Biochemist: The target is the Orn/Lys/Arg decarboxylase C-terminal domain-containing protein from Lachnospiraceae bacterium, and the binder is a nanobody. Both chains are numbered sequentially.

Target sequence: MTIYEAMTAPYEDIGMQEAEGRIPAETVCIYPPDIPVLIPGEIIRKEDMEEIRRAMESGRRVTGIYGGRIRVVKQ

Starting nanobody: QVQLQESGGGLVQAGGSLRLSCAASGSITDDDYVGWYRQAPGKQREFVAISGYLRPRYAGSVKGRFTISRDNAKNTVYLQMNSLEPEDTAVYYCNVYKDNVDYWGQGTQVTVSA

Predicted structure:
Amino acid sequence: MTIYEAMTAPYEDIGMQEAEGRIPAETVCIYPPDIPVLIPGEIIRKEDMEEIRRAMESGRRVTGIYGGRIRVVKQ
Amino acid sequence: QVQLQESGGGLVQAGGSLRLSCAASGSITDDDYVGWYRQAPGKQREFVAISGYLRPRYAGSVKGRFTISRDNAKNTVYLQMNSLEPEDTAVYYCNVYKDNVDYWGQGTQVTVSA
Repeated sequence: MTIYEAMTAPYEDIGMQEAEGRIPAETVCIYPPDIPVLIPGEIIRKEDMEEIRRAMESGRRVTGIYGGRIRVVKQ
Repeated sequence: QVQLQESGGGLVQAGGSLRLSCAASGSITDDDYVGWYRQAPGKQREFVAISGYLRPRYAGSVKGRFTISRDNAKNTVYLQMNSLEPEDTAVYYCNVYKDNVDYWGQGTQVTVSA
């Protein structure tokens, strides 16, 4: 799925533990520096979620996750 | 402390290739993030590629054309740039994020002529 298709598709917000195998509708980034970890249109892998959790545990800023939920394309 | 020195930039015609290198003065391990960013005149610095302890990531505009790699034994990060386009013209910066510290090189100019 293209980035444009994912960003314009119907979406839902899901918990982080349900994210593997879904397609992000919004970019998730880790700072510093500027690391896009979840890219719209690309399937979320287990290791992507591990990297996000590791960053959060170390106190790094993560954007694109709101209240522990991630915006994904509706199945 | 890590000091970073980029090399390999230059002038190339569209469709050509360049390989950038970034030599680090300190130890870089698989737990450190290493990456490339670029800044064109009049634009903000933008993400190009990153290699962390997991899989590499690329900006959409360079995916399939650019490949990041690293050689931890040599403390060196590489960016292979294929199928270059004029819009790839920018100063390319090497970045290392290690021990909660953000290190940047001085940059190397890449110019792609039509």

The structures and binding outcomes we discuss are all computed; none has been measured.

Biochemist: Start with CDR2. I would be grateful to learn whether the Y53R design is expected to keep, gain or lose binding to the target.

Structural biologist: It is predicted to gain binding, so Arg53 is carried forward. Tyr53 packed against the target's Arg54. Arg53 instead forms a salt bridge with the target's Glu51, although it also sits near the like charge of Arg54. The attraction to Glu51 probably outweighs that repulsion.

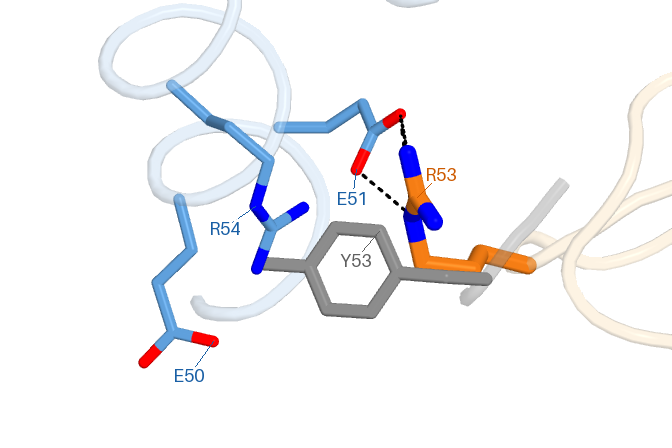
Close-up of Y53R, with the old side chain in gray, the new one in orange and target residues Glu50, Glu51 and Arg54 in blue. Only one of the repeated predictions is pictured each time, with dashes for its possible hydrogen bonds; the description keeps to bonds found in a majority of the models.

Biochemist: Now a double change in CDR2, R53Y + G52L. Is it deleterious to binding of the target?

Structural biologist: Yes, it is predicted to be deleterious, and the best design so far keeps Gly52 and Arg53. Leu52 gains packing on the target's Ile35 and Glu51, where Gly52 had no steady contact. Tyr53 returns to packing on Arg54, and the Arg53 salt bridge with Glu51 is gone. That lost charge pairing may explain the drop, but the two mutations can't be separated here.

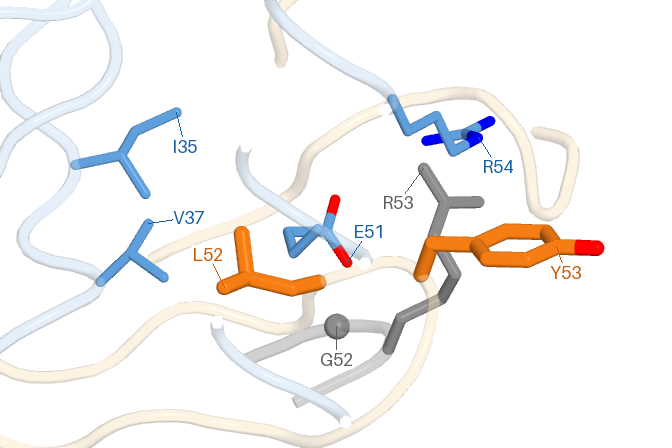
Close-up of R53Y + G52L, with target residues Ile35, Val37, Glu51 and Arg54.

Biochemist: Describe the change in predicted affinity resulting from L54R in CDR2 together with D102F in CDR3.

Structural biologist: Predicted affinity falls sharply, and the pair is dropped. In the best design so far, Leu54 packs on the target's Val37, Glu47 and Glu51, while Asp102 packs on its Pro32. For the double mutant, the model finds no placement it can trust. Swapping a nonpolar side chain for a charged one may cost the packing at 54, but either mutation could be responsible.

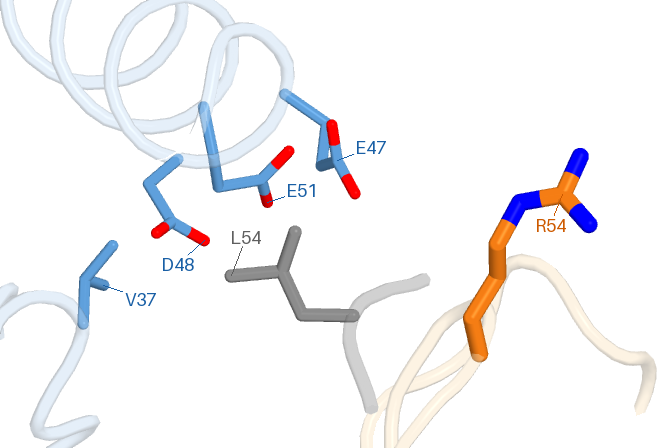
Close-up of L54R, laid onto the earlier design's pose, with target residues Val37, Glu47, Asp48 and Glu51.

Biochemist: Kindly let me know what you would expect R57N, also in CDR2, to do to the strength of binding, if anything.

Structural biologist: Probably weaken it, and by a large margin on the predictions, so Arg57 stays. Its side chain hydrogen-bonds to the backbone of the target's Val37, packs on Ile39 and forms a salt bridge with Glu42. With Asn57 the modelled pose is no longer reliable. Asparagine is polar but much shorter, so it probably can't reach the same partners.

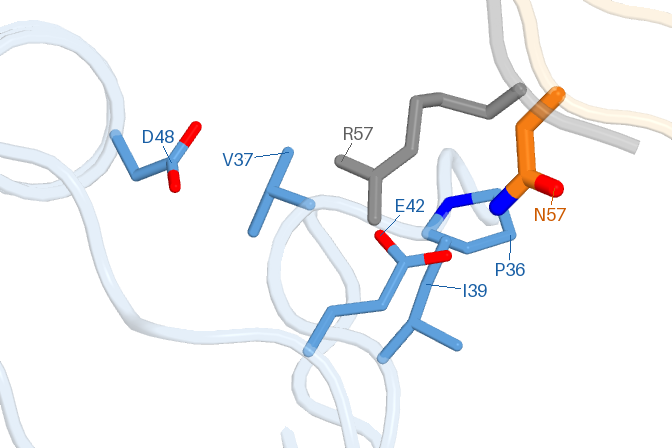
Close-up of R57N, with target residues Pro36, Val37, Ile39, Glu42 and Asp48.

Biochemist: For my report I need a short answer, if you would be so kind: what is the expected effect of I50F, in CDR2, on binding?

Structural biologist: It is expected to diminish binding greatly, and Ile50 is retained. Ile50 packs on the target's Ile35. Phenylalanine is nonpolar too, yet the model can't settle on a pose for it. The likeliest reason is size: the larger ring may not fit in that space.

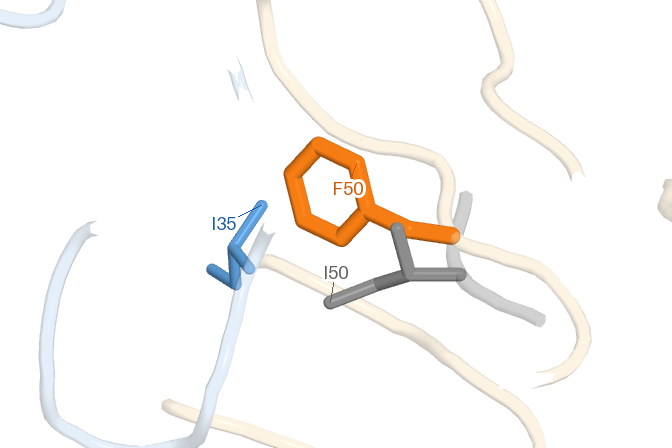
Close-up of I50F, with target residue Ile35.

Biochemist: Weaker or stronger: the binder with D102M in CDR3?

Structural biologist: Weaker, by prediction, so Asp102 remains. Met102 still packs on the target's Pro32 and adds Pro33, but the binder's Asn95 and Trp104 lose their own packing on Pro33. The new contact seems to replace others rather than add to them. Losing the negative charge may also matter, though no charged partner for it appears in the model.

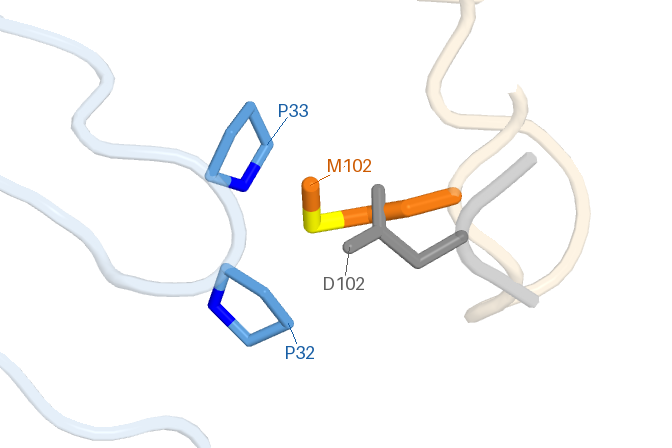
Close-up of D102M, with target residues Pro32 and Pro33.

Biochemist: Back to CDR2: is the R53V design expected to keep, gain or lose binding?

Structural biologist: It is likely to lose binding, according to the predictions, and Arg53 stays. Val53 makes only marginal contact with the target's Glu51 and Arg54, and the salt bridge to Glu51 disappears. Elsewhere, Arg57 gains packing on Val37 but loses its salt bridge with Glu42, and Tyr97 no longer packs on Pro33. A nonpolar side chain probably has too little to offer Glu51.

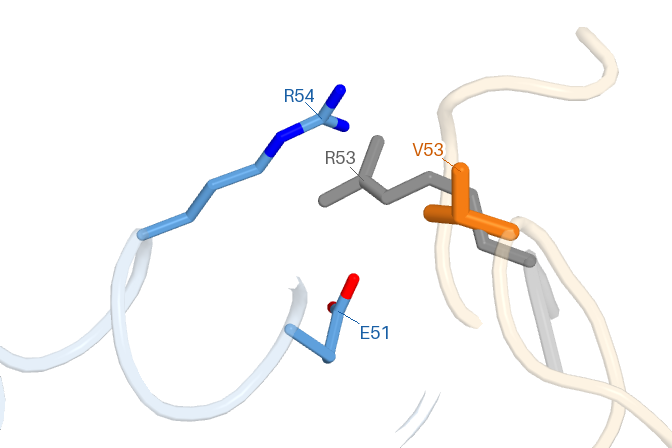
Close-up of R53V, with target residues Glu51 and Arg54.

Biochemist: Is R55D, in the same loop, deleterious to binding of the target?

Structural biologist: Yes, the prediction is strongly deleterious, and Arg55 is kept. Arg55 forms salt bridges with the target's Glu42 and Asp48 and packs on Arg45, despite the like charge there. With Asp55, no dependable pose emerges. Reversing the charge probably turns attraction to the two acidic residues into repulsion.

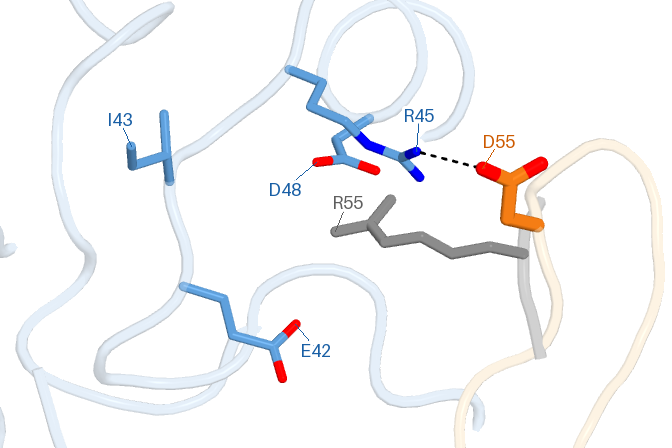
Close-up of R55D, with target residues Glu42, Ile43, Arg45 and Asp48.

Biochemist: And at the same position, what change in predicted affinity results from R55T?

Structural biologist: Predicted affinity again falls steeply, so Arg55 remains in the best design so far. Threonine is uncharged and short, and the model once more gives no pose worth trusting. It brings no negative charge, so repulsion isn't needed to explain the fall; losing the salt bridges to Glu42 and Asp48 may be enough.

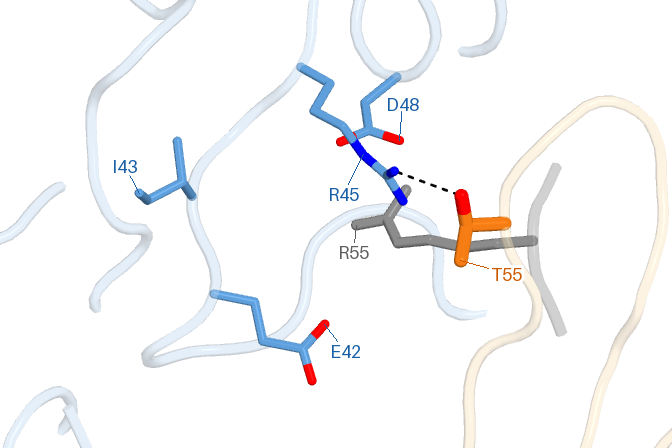
Close-up of R55T, with target residues Glu42, Ile43, Arg45 and Asp48.

Biochemist: What would you expect I50T in CDR2 plus Y97A in CDR3 to do to the strength of binding, if anything?

Structural biologist: Probably strengthen it, on the predictions, and both mutations are carried forward. Thr50 still packs on the target's Ile35. Tyr97 had packed on Pro32, Pro33 and Arg60, whereas Ala97 only grazes the surface. In exchange, Tyr33 packs on Ile30 and Arg60, and the backbone of Asp99 hydrogen-bonds to Arg60. Removing the bulky Tyr97 may make room for this, but the pair was changed together, so neither mutation can be credited yet.

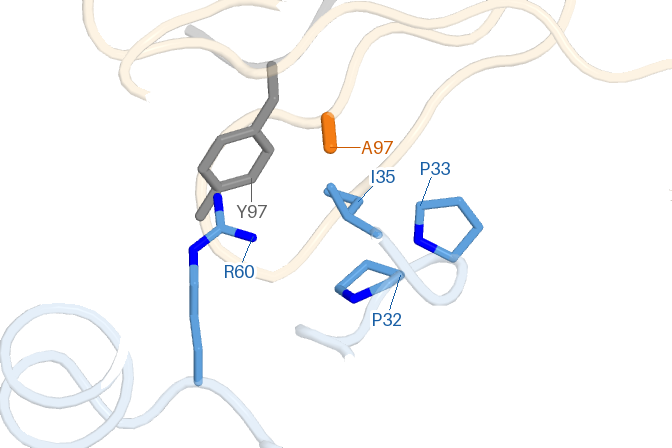
Close-up of Y97A, with target residues Pro32, Pro33, Ile35 and Arg60.

Biochemist: Next, CDR1. In short, what is the expected effect of Y33H on binding?

Structural biologist: It is expected to diminish binding, and Tyr33 stays. Tyr33 packs on the target's Ile30, Ile35, Glu51 and Arg60 and hydrogen-bonds to Glu51. His33 keeps the packing on Ile35 and Glu51 and hydrogen-bonds to both Glu51 and Arg60, but loses Ile30. So much is preserved that the contacts don't clearly account for the decline.

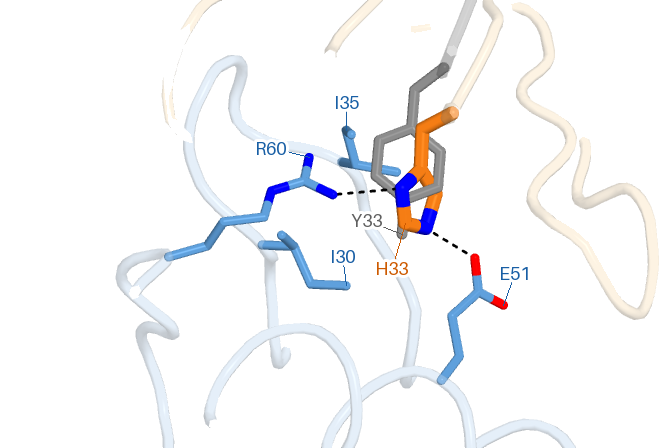
Close-up of Y33H, with target residues Ile30, Ile35, Glu51 and Arg60.

Biochemist: Weaker or stronger: the binder with R57L in CDR2 and D99W in CDR3?

Structural biologist: Weaker, as predicted, and neither mutation is kept. Arg57 had a salt bridge with the target's Asp48, a hydrogen bond to the backbone of Val37, and packing on Val37 and Ile39. Leu57 keeps only the Val37 packing. Trp99 packs on Ser58, Gly59 and Arg60 and hydrogen-bonds to the backbone of Ser58, yet these additions don't rescue the design. The loss of polar contacts at 57 is a plausible cause, though the pair leaves it unproven.

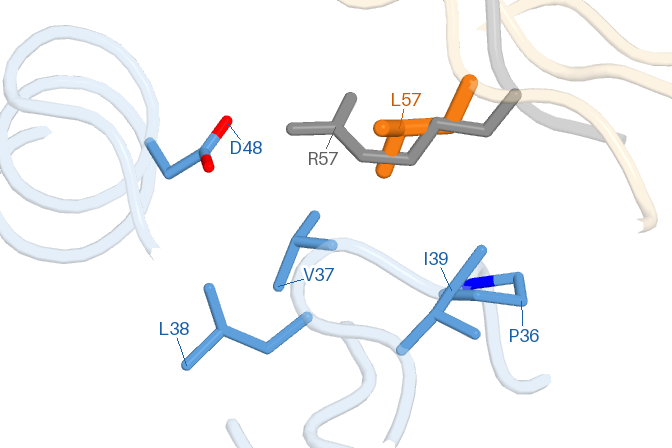
Close-up of R57L, with target residues Pro36, Val37, Leu38, Ile39 and Asp48.

Biochemist: Is T50I + D102Q, in CDR2 and CDR3, expected to keep, gain or lose binding?

Structural biologist: It is likely to lose binding by prediction, so Thr50 and Asp102 stay. Ile50 packs on the target's Ile35 just as Thr50 does, and Gln102 adds Pro33 to Pro32. However, Tyr33 loses its packing on Ile30 and Arg60, and the hydrogen bond from the Asp99 backbone to Arg60 vanishes. Those losses may matter more than the gains, but the contacts don't say which mutation causes them.

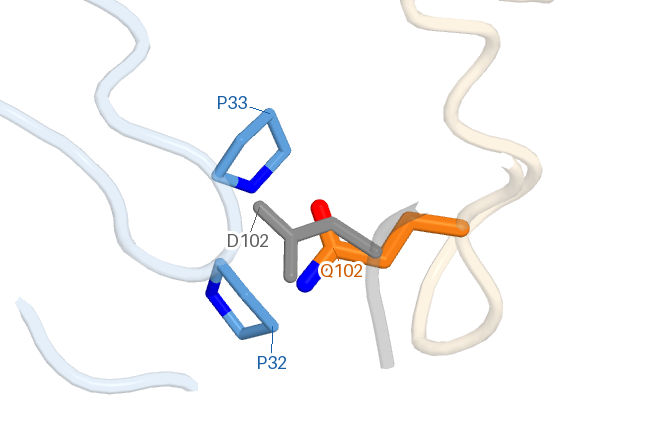
Close-up of D102Q, with target residues Pro32 and Pro33.

Biochemist: Returning to CDR1, is Y33N deleterious to binding of the target?

Structural biologist: No, it is predicted to be about neutral. With nothing gained, the best design so far keeps Tyr33. Asn33 packs only on the target's Ile35, losing Ile30, Arg60 and both contacts with Glu51. That looks like a serious loss, yet the predicted outcome hardly moves. The contacts don't explain this, nor why histidine, which keeps more of them, fares worse.

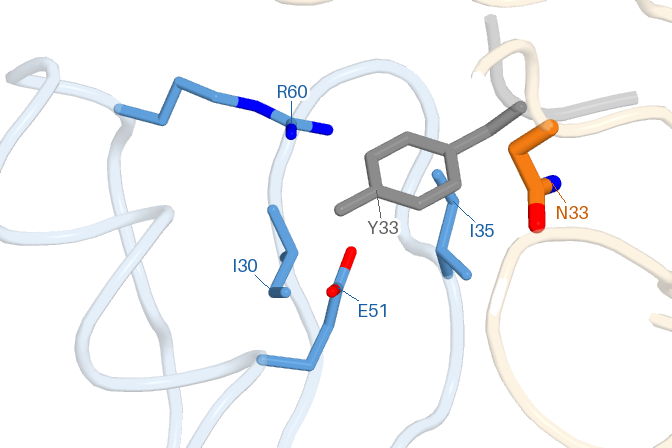
Close-up of Y33N, with target residues Ile30, Ile35, Glu51 and Arg60.

Biochemist: Describe the change in predicted affinity resulting from R57Y in CDR2.

Structural biologist: Predicted affinity rises, and Tyr57 is carried forward. It gives up the Arg57 salt bridge with the target's Asp48, but hydrogen-bonds to Asp48 and packs on both Asp48 and Val37. Tyrosine probably suits this spot because it combines a broad aromatic surface with a polar group, a combination that neither asparagine nor leucine offers.

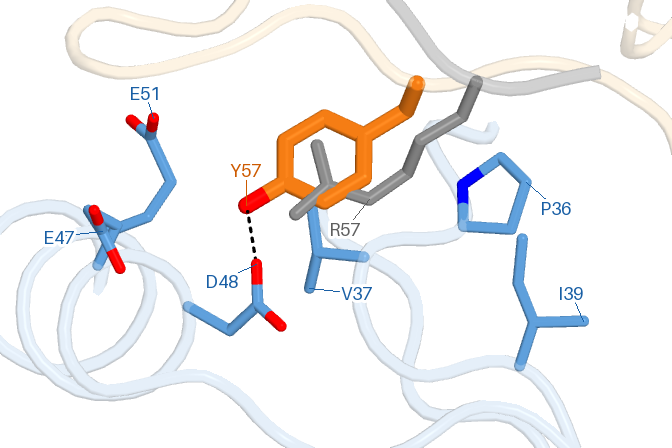
Close-up of R57Y, with target residues Pro36, Val37, Ile39, Glu47, Asp48 and Glu51.

Biochemist: What would you expect A97Y, in CDR3, to do to the strength of binding, if anything?

Structural biologist: Probably weaken it a great deal, on the predictions, so Ala97 stays. Tyr97 packs on the target's Pro32 and Arg60, where Ala97 makes only light contact. But Tyr33 loses its packing on Ile30, and the Asp99 backbone loses its hydrogen bond to Arg60. Bulk at 97 probably disturbs its neighbors. This mutation stands alone, so it supports alanine's value in the present design.

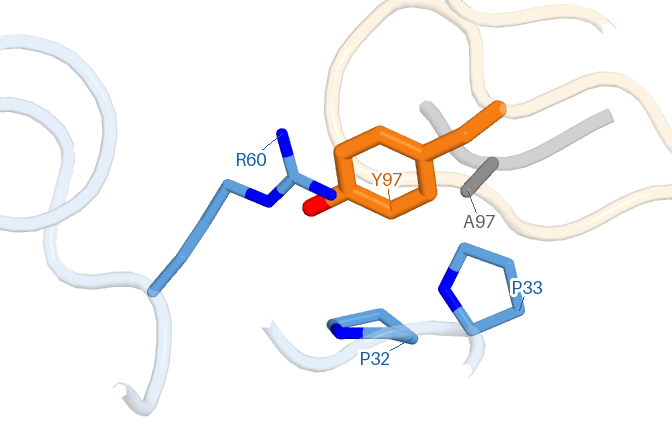
Close-up of A97Y, with target residues Pro32, Pro33 and Arg60.

Biochemist: For my report, what is the expected effect of R53S, in CDR2, on binding?

Structural biologist: It is expected to have almost no effect, and Arg53 is retained. In the present design, the backbone of Arg53 hydrogen-bonds to the target's Glu51, while its side chain packs on Glu51 and Arg54 and lies near the like charge of Arg60. Ser53 keeps the backbone hydrogen bond and adds one from its side chain to Glu51. Keeping a polar link to Glu51 may offset the lost packing.

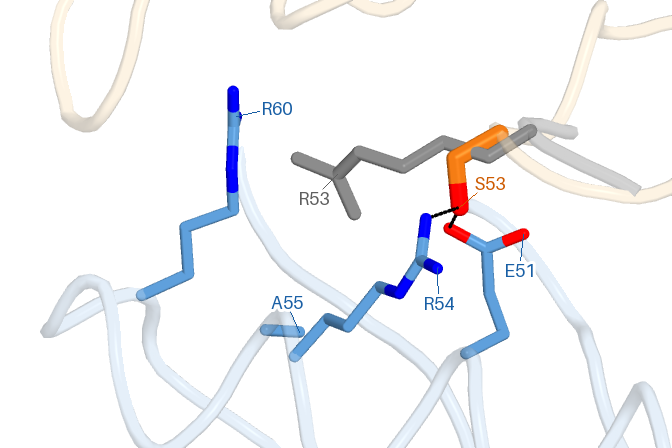
Close-up of R53S, with target residues Glu51, Arg54, Ala55 and Arg60.

Biochemist: Weaker or stronger: the binder with D102S in CDR3?

Structural biologist: Weaker, by prediction, and Asp102 stays. Ser102 still packs on the target's Pro32, so the listed contact doesn't explain the drop. Serine does lack aspartate's negative charge, as do methionine and glutamine, which also appeared in weaker designs. The charge may therefore help, though the model shows no partner for it.

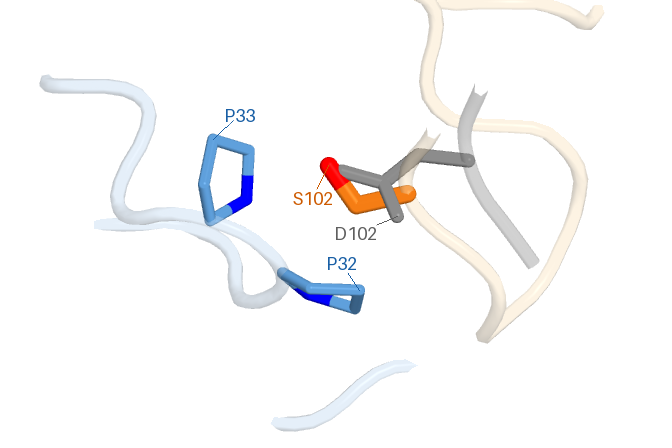
Close-up of D102S, with target residues Pro32 and Pro33.

Biochemist: Is the A97G design, in CDR3, expected to keep, gain or lose binding?

Structural biologist: It is likely to lose a great deal of binding, on the predictions, and Ala97 remains. Gly97 barely meets the target's Arg60. The Asp99 backbone loses its hydrogen bond to Arg60, and Trp104 loses its packing on Pro33. Glycine is more flexible than alanine, which may leave the loop less well held.

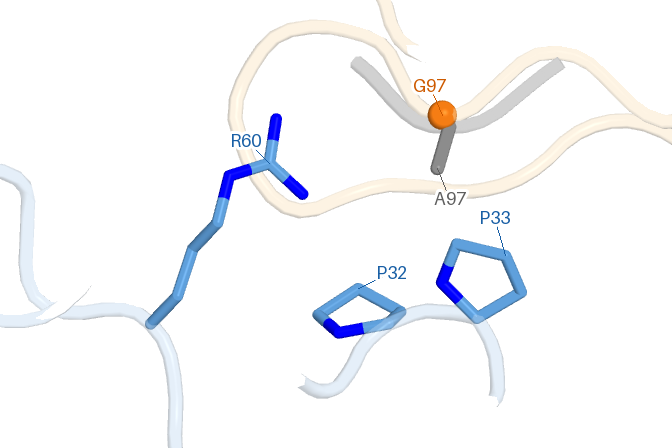
Close-up of A97G, with target residues Pro32, Pro33 and Arg60.

Biochemist: Which design is the overall best, then?

Structural biologist: The one carrying Y53R, I50T, Y97A and R57Y. It is predicted to bind far better than the starting nanobody, with moderate confidence in its modelled interface.

Final nanobody: QVQLQESGGGLVQAGGSLRLSCAASGSITDDDYVGWYRQAPGKQREFVATSGRLRPYYAGSVKGRFTISRDNAKNTVYLQMNSLEPEDTAVYYCNVAKDNVDYWGQGTQVTVSA

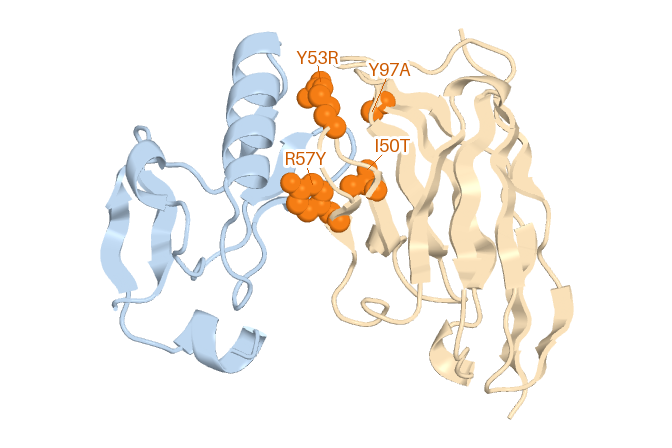
The whole final complex, with the target in pale blue, the binder in pale orange and the side chains that differ from the start as orange spheres.

Biochemist: What does this target want from a binder?

Structural biologist: The predictions favor a CDR2 that answers the target's acidic residues. Position 55 needs arginine, facing Asp48; both threonine and aspartate there are heavily penalized. Position 57 favors tyrosine, which joins packing on Val37 to a hydrogen bond with Asp48. Arginine is second best, and asparagine is a poor choice. Position 53 should keep a polar link to Glu51: arginine serves, serine does about as well in the final design, and valine is worse.

Against the target's Ile35, position 50 accepts threonine but not phenylalanine; whether threonine truly beats isoleucine is unresolved, because the two were only exchanged alongside other mutations. Leu54 packs on Glu47 and Glu50 and is best left alone, although arginine there was tested only with a second mutation.

In CDR3, position 97 wants alanine: tyrosine is too bulky and glycine perhaps too flexible, and both cost the Asp99 backbone its hydrogen bond to Arg60. Keep Asp102 beside Pro32, even though its benefit isn't explained by the contacts. In CDR1, Tyr33 is a sound choice but perhaps not essential, since asparagine is predicted to do about as well and histidine worse.

Above all, avoid judging a mutation by its own new contacts. Several side chains here touch more of the target while the design as a whole is predicted to bind less well.